Designing a minibinder against the Clp protease proteolytic subunit

The target is the proteolytic subunit of the bacterial ATP-dependent Clp protease.

Target sequence: MDIYINFNLGVSPESTQAFFKIIQEQLSKGMKKLHLLISSPGGNVDPGIAIYNFLKGLPIEVITHNYGSCDSIAALVFCSGVKRYTVSNSRFLIHGIGLTVQNQRFNETNLREMLDSLKNQRETMSKIIAEECKKKIEDVEQDMLKGIVLSPEDAIKYGLVTEIKDNLIPSGINFINVSL

Starting binder sequence: SLSDKQIKALKAYLRRFYGDEFDDDTDGLVDLELWLEGDDVVVEVDGNTQTFTDEQLDAAAAQ

Predicted complex (target, then binder):
Amino acid sequence: MDIYINFNLGVSPESTQAFFKIIQEQLSKGMKKLHLLISSPGGNVDPGIAIYNFLKGLPIEVITHNYGSCDSIAALVFCSGVKRYTVSNSRFLIHGIGLTVQNQRFNETNLREMLDSLKNQRETMSKIIAEECKKKIEDVEQDMLKGIVLSPEDAIKYGLVTEIKDNLIPSGINFINVSL
Amino acid sequence: SLSDKQIKALKAYLRRFYGDEFDDDTDGLVDLELWLEGDDVVVEVDGNTQTFTDEQLDAAAAQ
């Protein structure tokens, strides 16, 4: 059974939880193939890594389809597709990750934890993108440092996109929207 | 991972922005941006951006 889910949110603990709830429900109804329609500015790194790993660990086929932009960690989520599509008028942004700290406890232990986490997150993201796009990790790390924008054609050359495809959903088929 | 001295040097830099309400044993509330550029640590506080290389952190820790 093919299920179409639209993810048009920032990547956050809340949006991840909402997404996983829908996935669980659809698995119980016999989902075998997920078509993940996605346009997202990215957001939190660890929730995005969790989405990627979760989808890769499920006994289903995942197809991802960018219909707007997949920026930062959203490009990693996009990589969860064994087939990866994008529309003609779209983009991907590959750039470095950062941490915004607001009204948060700060001491030497917290600083060390934050820096170690950031290094691990960058390593994890670059490793996944390199593996999925069949590139050297060092090349992906350099691209993340520079901050590159990929057109649909560039994304094919990068190994990120399988095919440019403007049609999102077959006629007569509905989709489930991830909502907060 | 950064050494204990490097962490203390970076913390000392950040104290410039948080003043007397912040000390070594007190958990101050902070607002900052952190990221990595290669092996360098980049910190942004109050619109000020500072890059810390391993050499710069080692030099600061020696003081």

All structures and effects on binding described here are computed predictions, not laboratory measurements.

Step 1. With the binder edits V30->F and G38->Y, predicted affinity falls. In the starting design, V30 pairs its backbone with target N103 and Q104 and rests against target F106, while the backbone of G38 hydrogen-bonds to target R122. The variant cannot be placed reliably, so the cost of either larger side chain is unknown. The starting design remains the incumbent, the best so far.

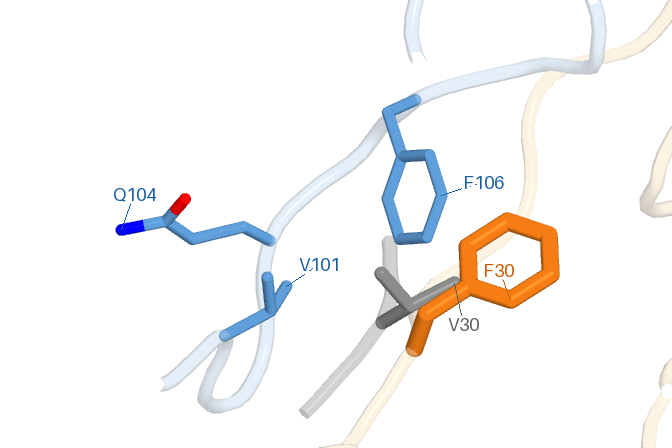
V30->F beside target V101, Q104 and F106, with the old side chain gray, the new one orange and target residues blue. Each close-up shows one of several predicted models, with close polar atoms joined by dashes; the text goes by what most predictions agree on, which may be fewer bonds.

Step 2. The modelled interface deteriorates under S1->E and L36->E. Binder S1 hydrogen-bonds to target D116, which a glutamate could repel. Binder L36 lies against target L118, K119 and R122, where an acid offers complementary charge but sacrifices nonpolar surface. No dependable pose emerges to test either idea, and both edits are dropped.

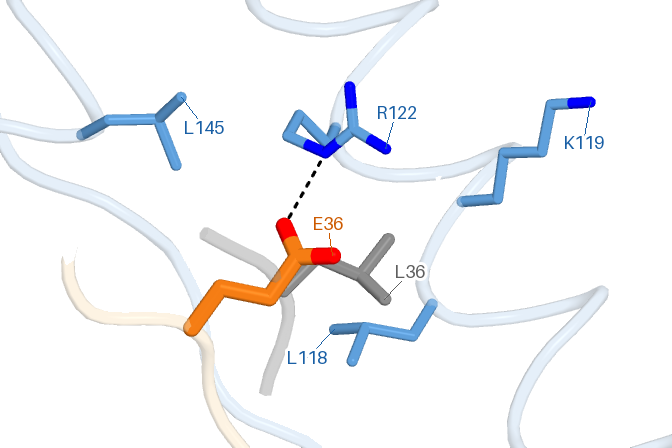
L36->E with target L118, K119, R122 and L145.

Step 3. L32->F is made alone, and predicted affinity rises sharply. This residue of the binder's first strand keeps its backbone pairing and side-chain contact with target V101, and now reaches target F106 too. The ring probably fills this hydrophobic patch more completely. Binder L14 and L34 also gain contacts with target L111 and L118 respectively, though binder D27 loses its salt bridge to target R105. The variant becomes the incumbent.

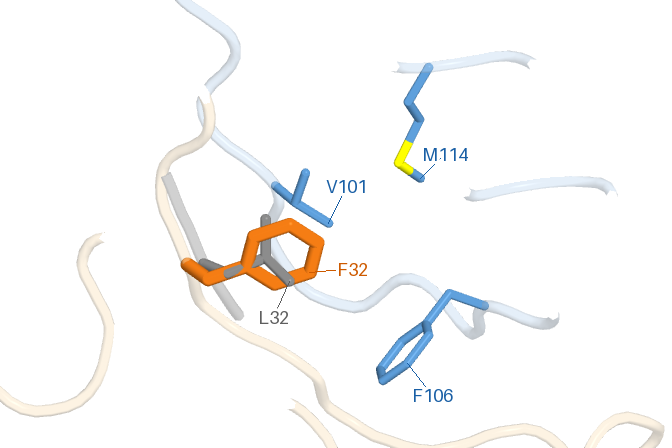
L32->F among target V101, F106 and M114.

Step 4. After E33->Q and L36->F, the modelled interface deteriorates badly. Both positions keep their target partners: T100 for the glutamine, and L118, K119 and R122 for the phenylalanine. Nearby, however, binder L34 loses target L118 and binder V41 loses target L115. The ring may disturb neighbouring packing, but its effect is not isolated. Neither edit is kept.

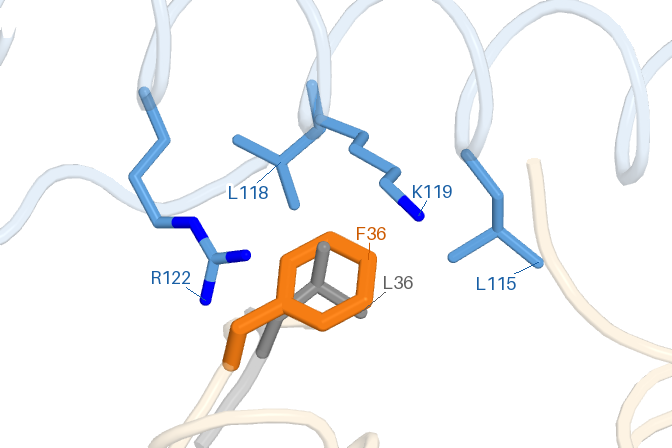
L36->F alongside target L115, L118, K119 and R122.

Step 5. Combining I7->L with F32->L makes predicted affinity fall steeply. In the binder's first helix, L7 adds target L111 to its contacts with E108 and R112, while L32 still touches target V101 and F106. Binder K8 and L14 lose their hold on target E108 and L111 respectively. Undoing step 3 is a plausible cause, though the contacts hardly explain so large a drop. The incumbent stands.

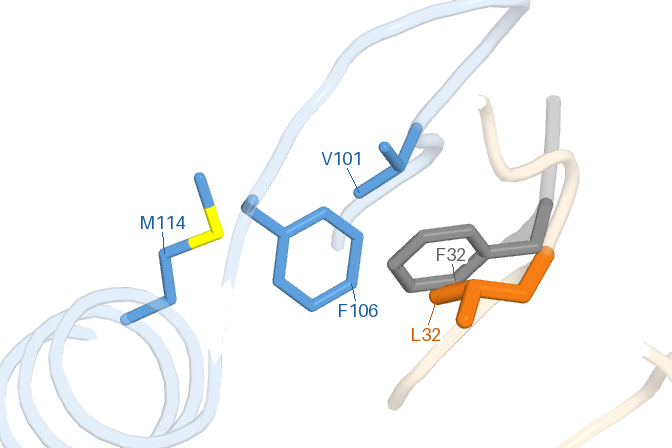
F32->L near target V101, F106 and M114.

Step 6. L2->D and V43->I come together, and the modelled interface improves. Binder position 2 gives up a backbone hydrogen bond to target R112, and neither new residue has a stable target contact. The benefit appears indirect: in the binder's first helix, Q6 now meets target L115 and hydrogen-bonds to K119, and I7 gains target L111. An aspartate near a helix's start can stabilize it, but neither edit can be credited alone. Both enter the incumbent.

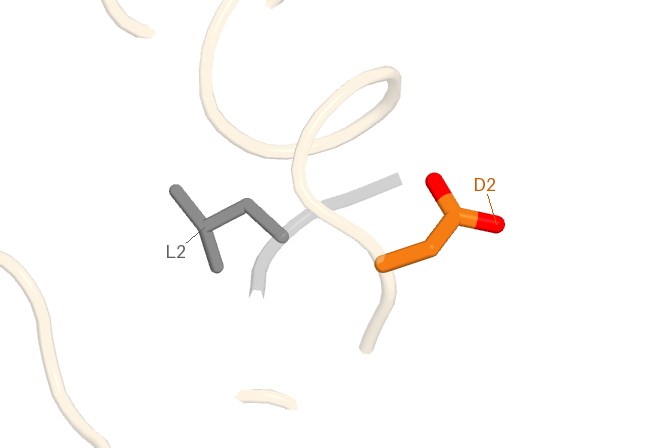
L2->D, with the old binder laid onto the new pose and no target residue close enough to draw.

Step 7. S3->D leaves predicted affinity essentially unchanged. The binder's serine only grazes target R112, D116 and K119. Aspartate forms a salt bridge with K119 but also approaches the like-charged D116, so attraction and repulsion may cancel. The incumbent retains serine.

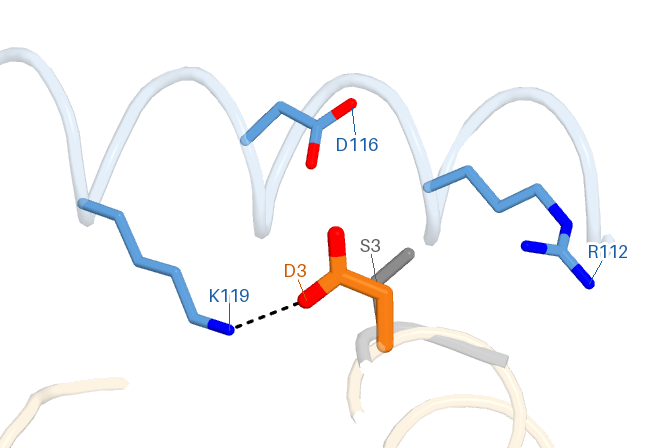
S3->D facing target R112, D116 and K119.

Step 8. On making L14->D, predicted affinity falls heavily, and the variant has no trustworthy pose. Binder L14 merely brushes target L111, so little direct contact is at stake. More likely the leucine supports the binder's own hydrophobic core, where a charge would be costly. The edit is discarded.

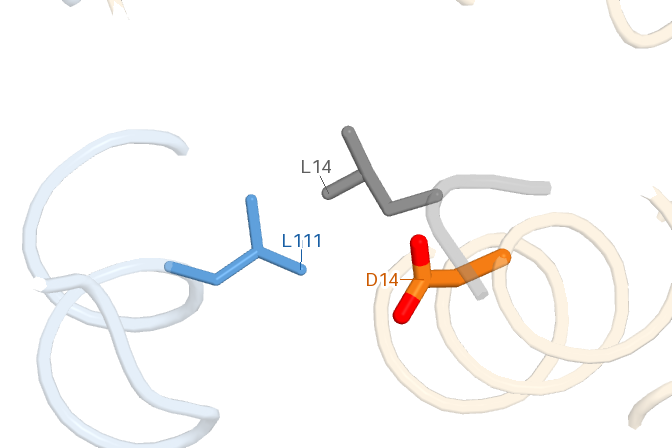
L14->D near target L111, with the variant laid onto the earlier design's pose.

Step 9. The edit L34->W makes the modelled interface deteriorate severely. Binder L34 pairs its backbone with target L99 and nestles against M114, L115 and L118 of the target helix. With tryptophan, the binder cannot be positioned with confidence, suggesting that this site has no room for an indole. Leucine stays.

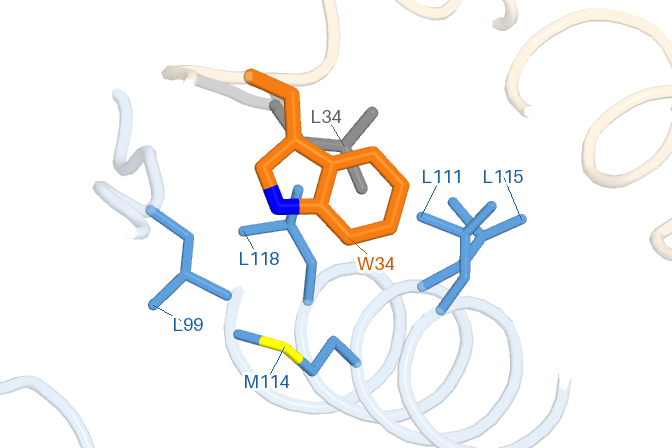
L34->W amid target L99, L111, M114, L115 and L118.

Step 10. With I7->L and F22->E, predicted affinity holds about level. Binder position 7 loses target L115 but keeps E108, L111 and R112. In the binder's loop, glutamate abandons the contacts F22 made with target F106, N107 and L111. New contacts may compensate, as binder L14 reaches target F106 and binder S3 hydrogen-bonds to target K119. The incumbent is unchanged.

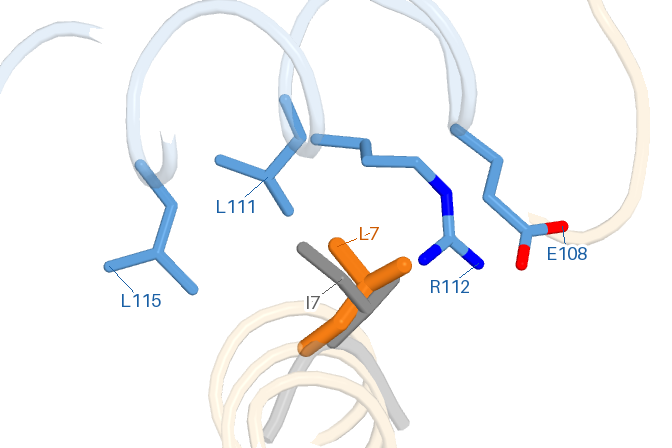
I7->L against target E108, L111, R112 and L115.

Step 11. Predicted affinity falls a long way with G28->D and L34->A. Binder position 28 stays peripheral, skimming target R105 and now Q104. Alanine at 34 preserves the backbone pairing with target L99 but loses M114, L115 and L118. That vacated hydrophobic site is the likelier cause, although replacing a loop glycine may also cost something. Both edits are set aside.

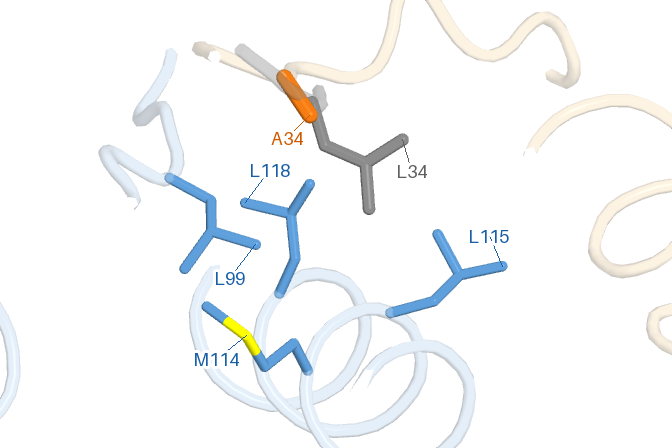
L34->A with target L99, M114, L115 and L118.

Step 12. Under F32->L and G38->F, the modelled interface is about as good as before. Binder L32 keeps target V101, F106 and M114 but no longer reaches L111. Binder F38 retains the backbone hydrogen bond to target R122 and lays its ring against target Q142 and L145. Given step 3, this added packing may offset a loss at position 32. The incumbent is not replaced.

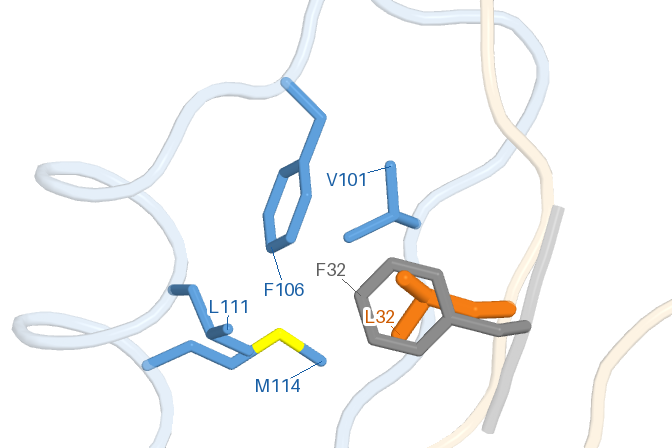
F32->L beside target V101, F106, L111 and M114.

Step 13. F22->V is paired with F32->W, and predicted affinity falls drastically, leaving no credible pose. In the incumbent, both phenylalanines touch target F106 and L111. Because F22 was replaced without net harm in step 10, suspicion rests mainly on tryptophan overfilling the site at binder position 32, though this is not tested alone. Neither edit survives.

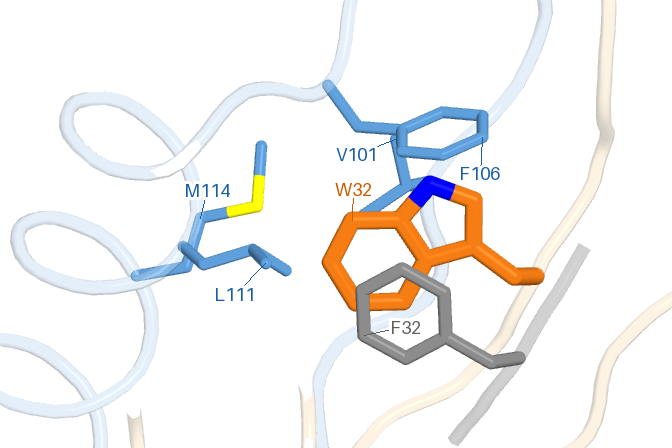
F32->W among target V101, F106, L111 and M114.

Step 14. The modelled interface deteriorates greatly with T26->K and V41->R. Binder T26 hydrogen-bonds through its backbone to target R105, and V41, in the binder's second strand, contacts target L115. The variant's placement is too uncertain to interpret, but the new positive charges could be repelled by target R105 and K119, and arginine is a poor partner for L115. The incumbent stays.

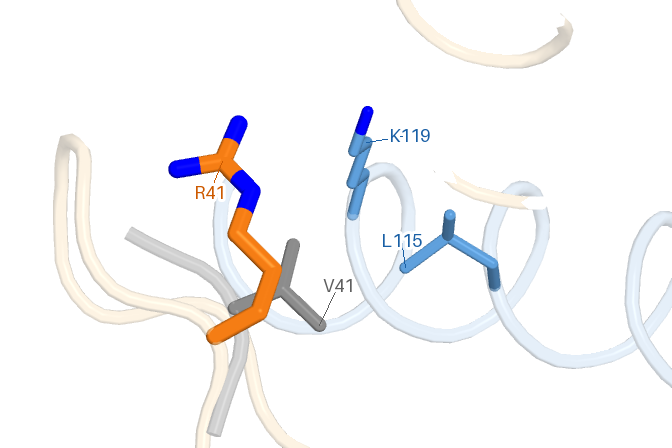
V41->R near target L115 and K119, with the variant laid onto the earlier design's pose.

Step 15. D25->W makes no appreciable difference to predicted affinity. The binder's loop aspartate scarcely meets target R105, whereas tryptophan rests against it, and binder E33 slips off target T100. Aromatic rings often suit arginine, but this contact may be too exposed to add much. The edit is not adopted.

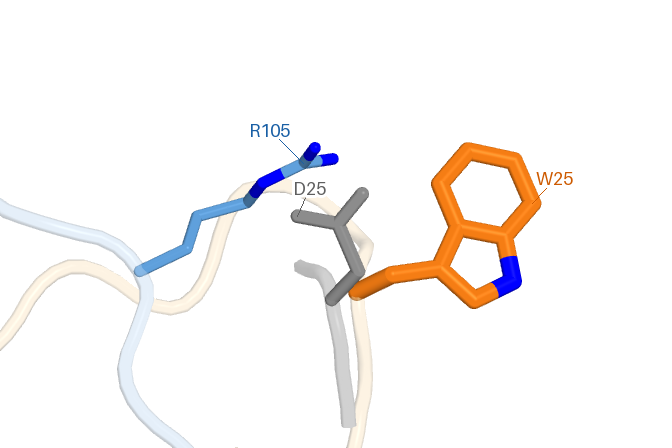
D25->W next to target R105.

Step 16. After Q6->E, predicted affinity is much the same. The binder residue still touches target L115, and its hydrogen bond to target K119 becomes a salt bridge. Meanwhile, binder D27 loses its salt bridge with target R105. That trade, or the cost of taking a charge out of water, may absorb any gain. Glutamine is retained.

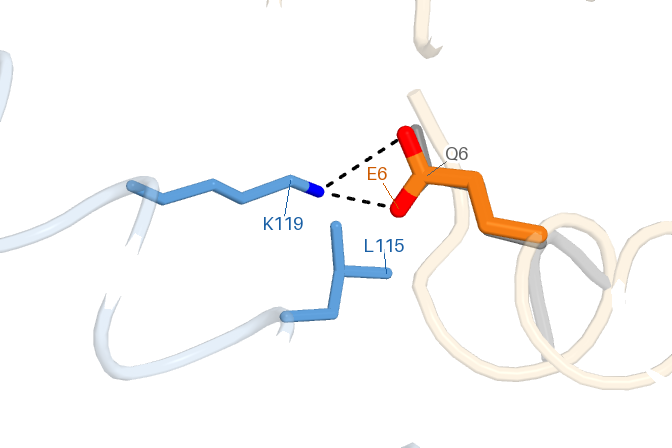
Q6->E with target L115 and K119.

Step 17. The edits S3->T and D20->S make predicted affinity rise. Binder T3 hydrogen-bonds to target K119 without bringing a charge near D116. Position 20 has no lasting target contact before or after, yet its loop settles differently: binder F22 and T26 form backbone hydrogen bonds with target E108 and F106 respectively, while the salt bridge from binder D27 to target R105 goes. Either edit could be responsible, and both join the incumbent.

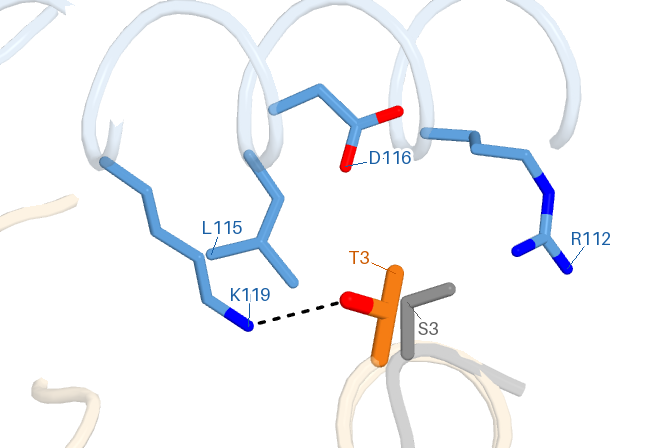
S3->T by target R112, L115, D116 and K119.

Step 18. With D27->A and E33->L, the modelled interface deteriorates. Binder A27 gains contact with target F106 and a backbone hydrogen bond to R105, while position 33 remains only loosely near target L99 and T100. However, binder F22 loses its backbone bond to target E108, and binder Q6 leaves target L115. These losses may outweigh the gains, and the edits are dropped.

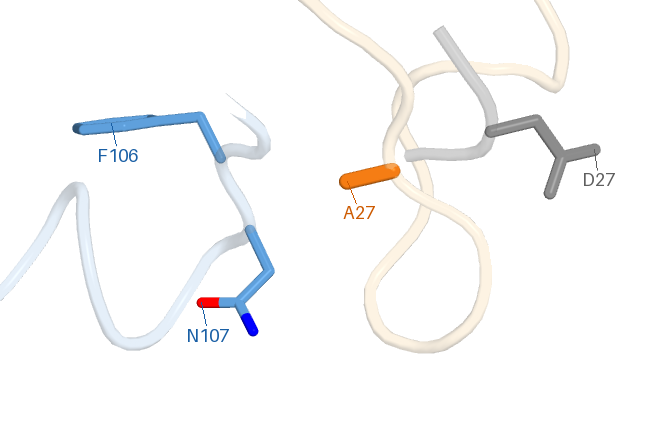
D27->A near target F106 and N107, with the old binder laid onto the new pose.

The best design is the incumbent from step 17, which carries L2->D, S3->T, D20->S, L32->F and V43->I. Its predicted affinity is far above that of the start, and its interface is modelled with confidence.

Final binder sequence: SDTDKQIKALKAYLRRFYGSEFDDDTDGLVDFELWLEGDDVVIEVDGNTQTFTDEQLDAAAAQ

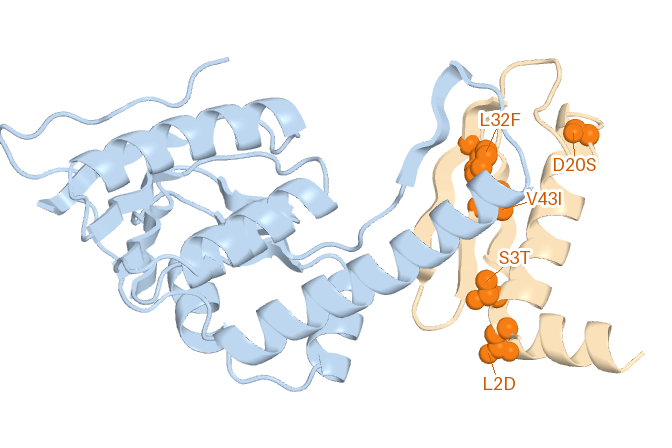
The whole final complex, with the target pale blue, the binder pale orange and the side chains that differ from the start as orange spheres.

The predictions favor a binder that pairs a strand with the target's, through the backbones of V30, F32 and L34, and covers the adjoining hydrophobic surface with closely fitted side chains. Phenylalanine at binder position 32, against target V101, F106, L111 and M114, is the clearest single gain. Leucine suits position 34, against target M114, L115 and L118. The nonpolar binder residues I7, L10, L36 and V41 extend this cover along the target helix.

At the rim, the predictions favor keeping binder D4 and K11 opposite target R112 and E108, and loop backbone hydrogen bonds to target F106 and E108. Neutral hydrogen-bonding residues at binder positions 3 and 6 suffice for target K119, since salt bridges there bring no predicted gain.

The edits to avoid most clearly are tryptophan at binder position 34 and aspartate at 14. Alanine at 34, tryptophan at 32, arginine at 41, and glutamate or phenylalanine at 36 also look unfavorable, though each was tried only alongside another edit.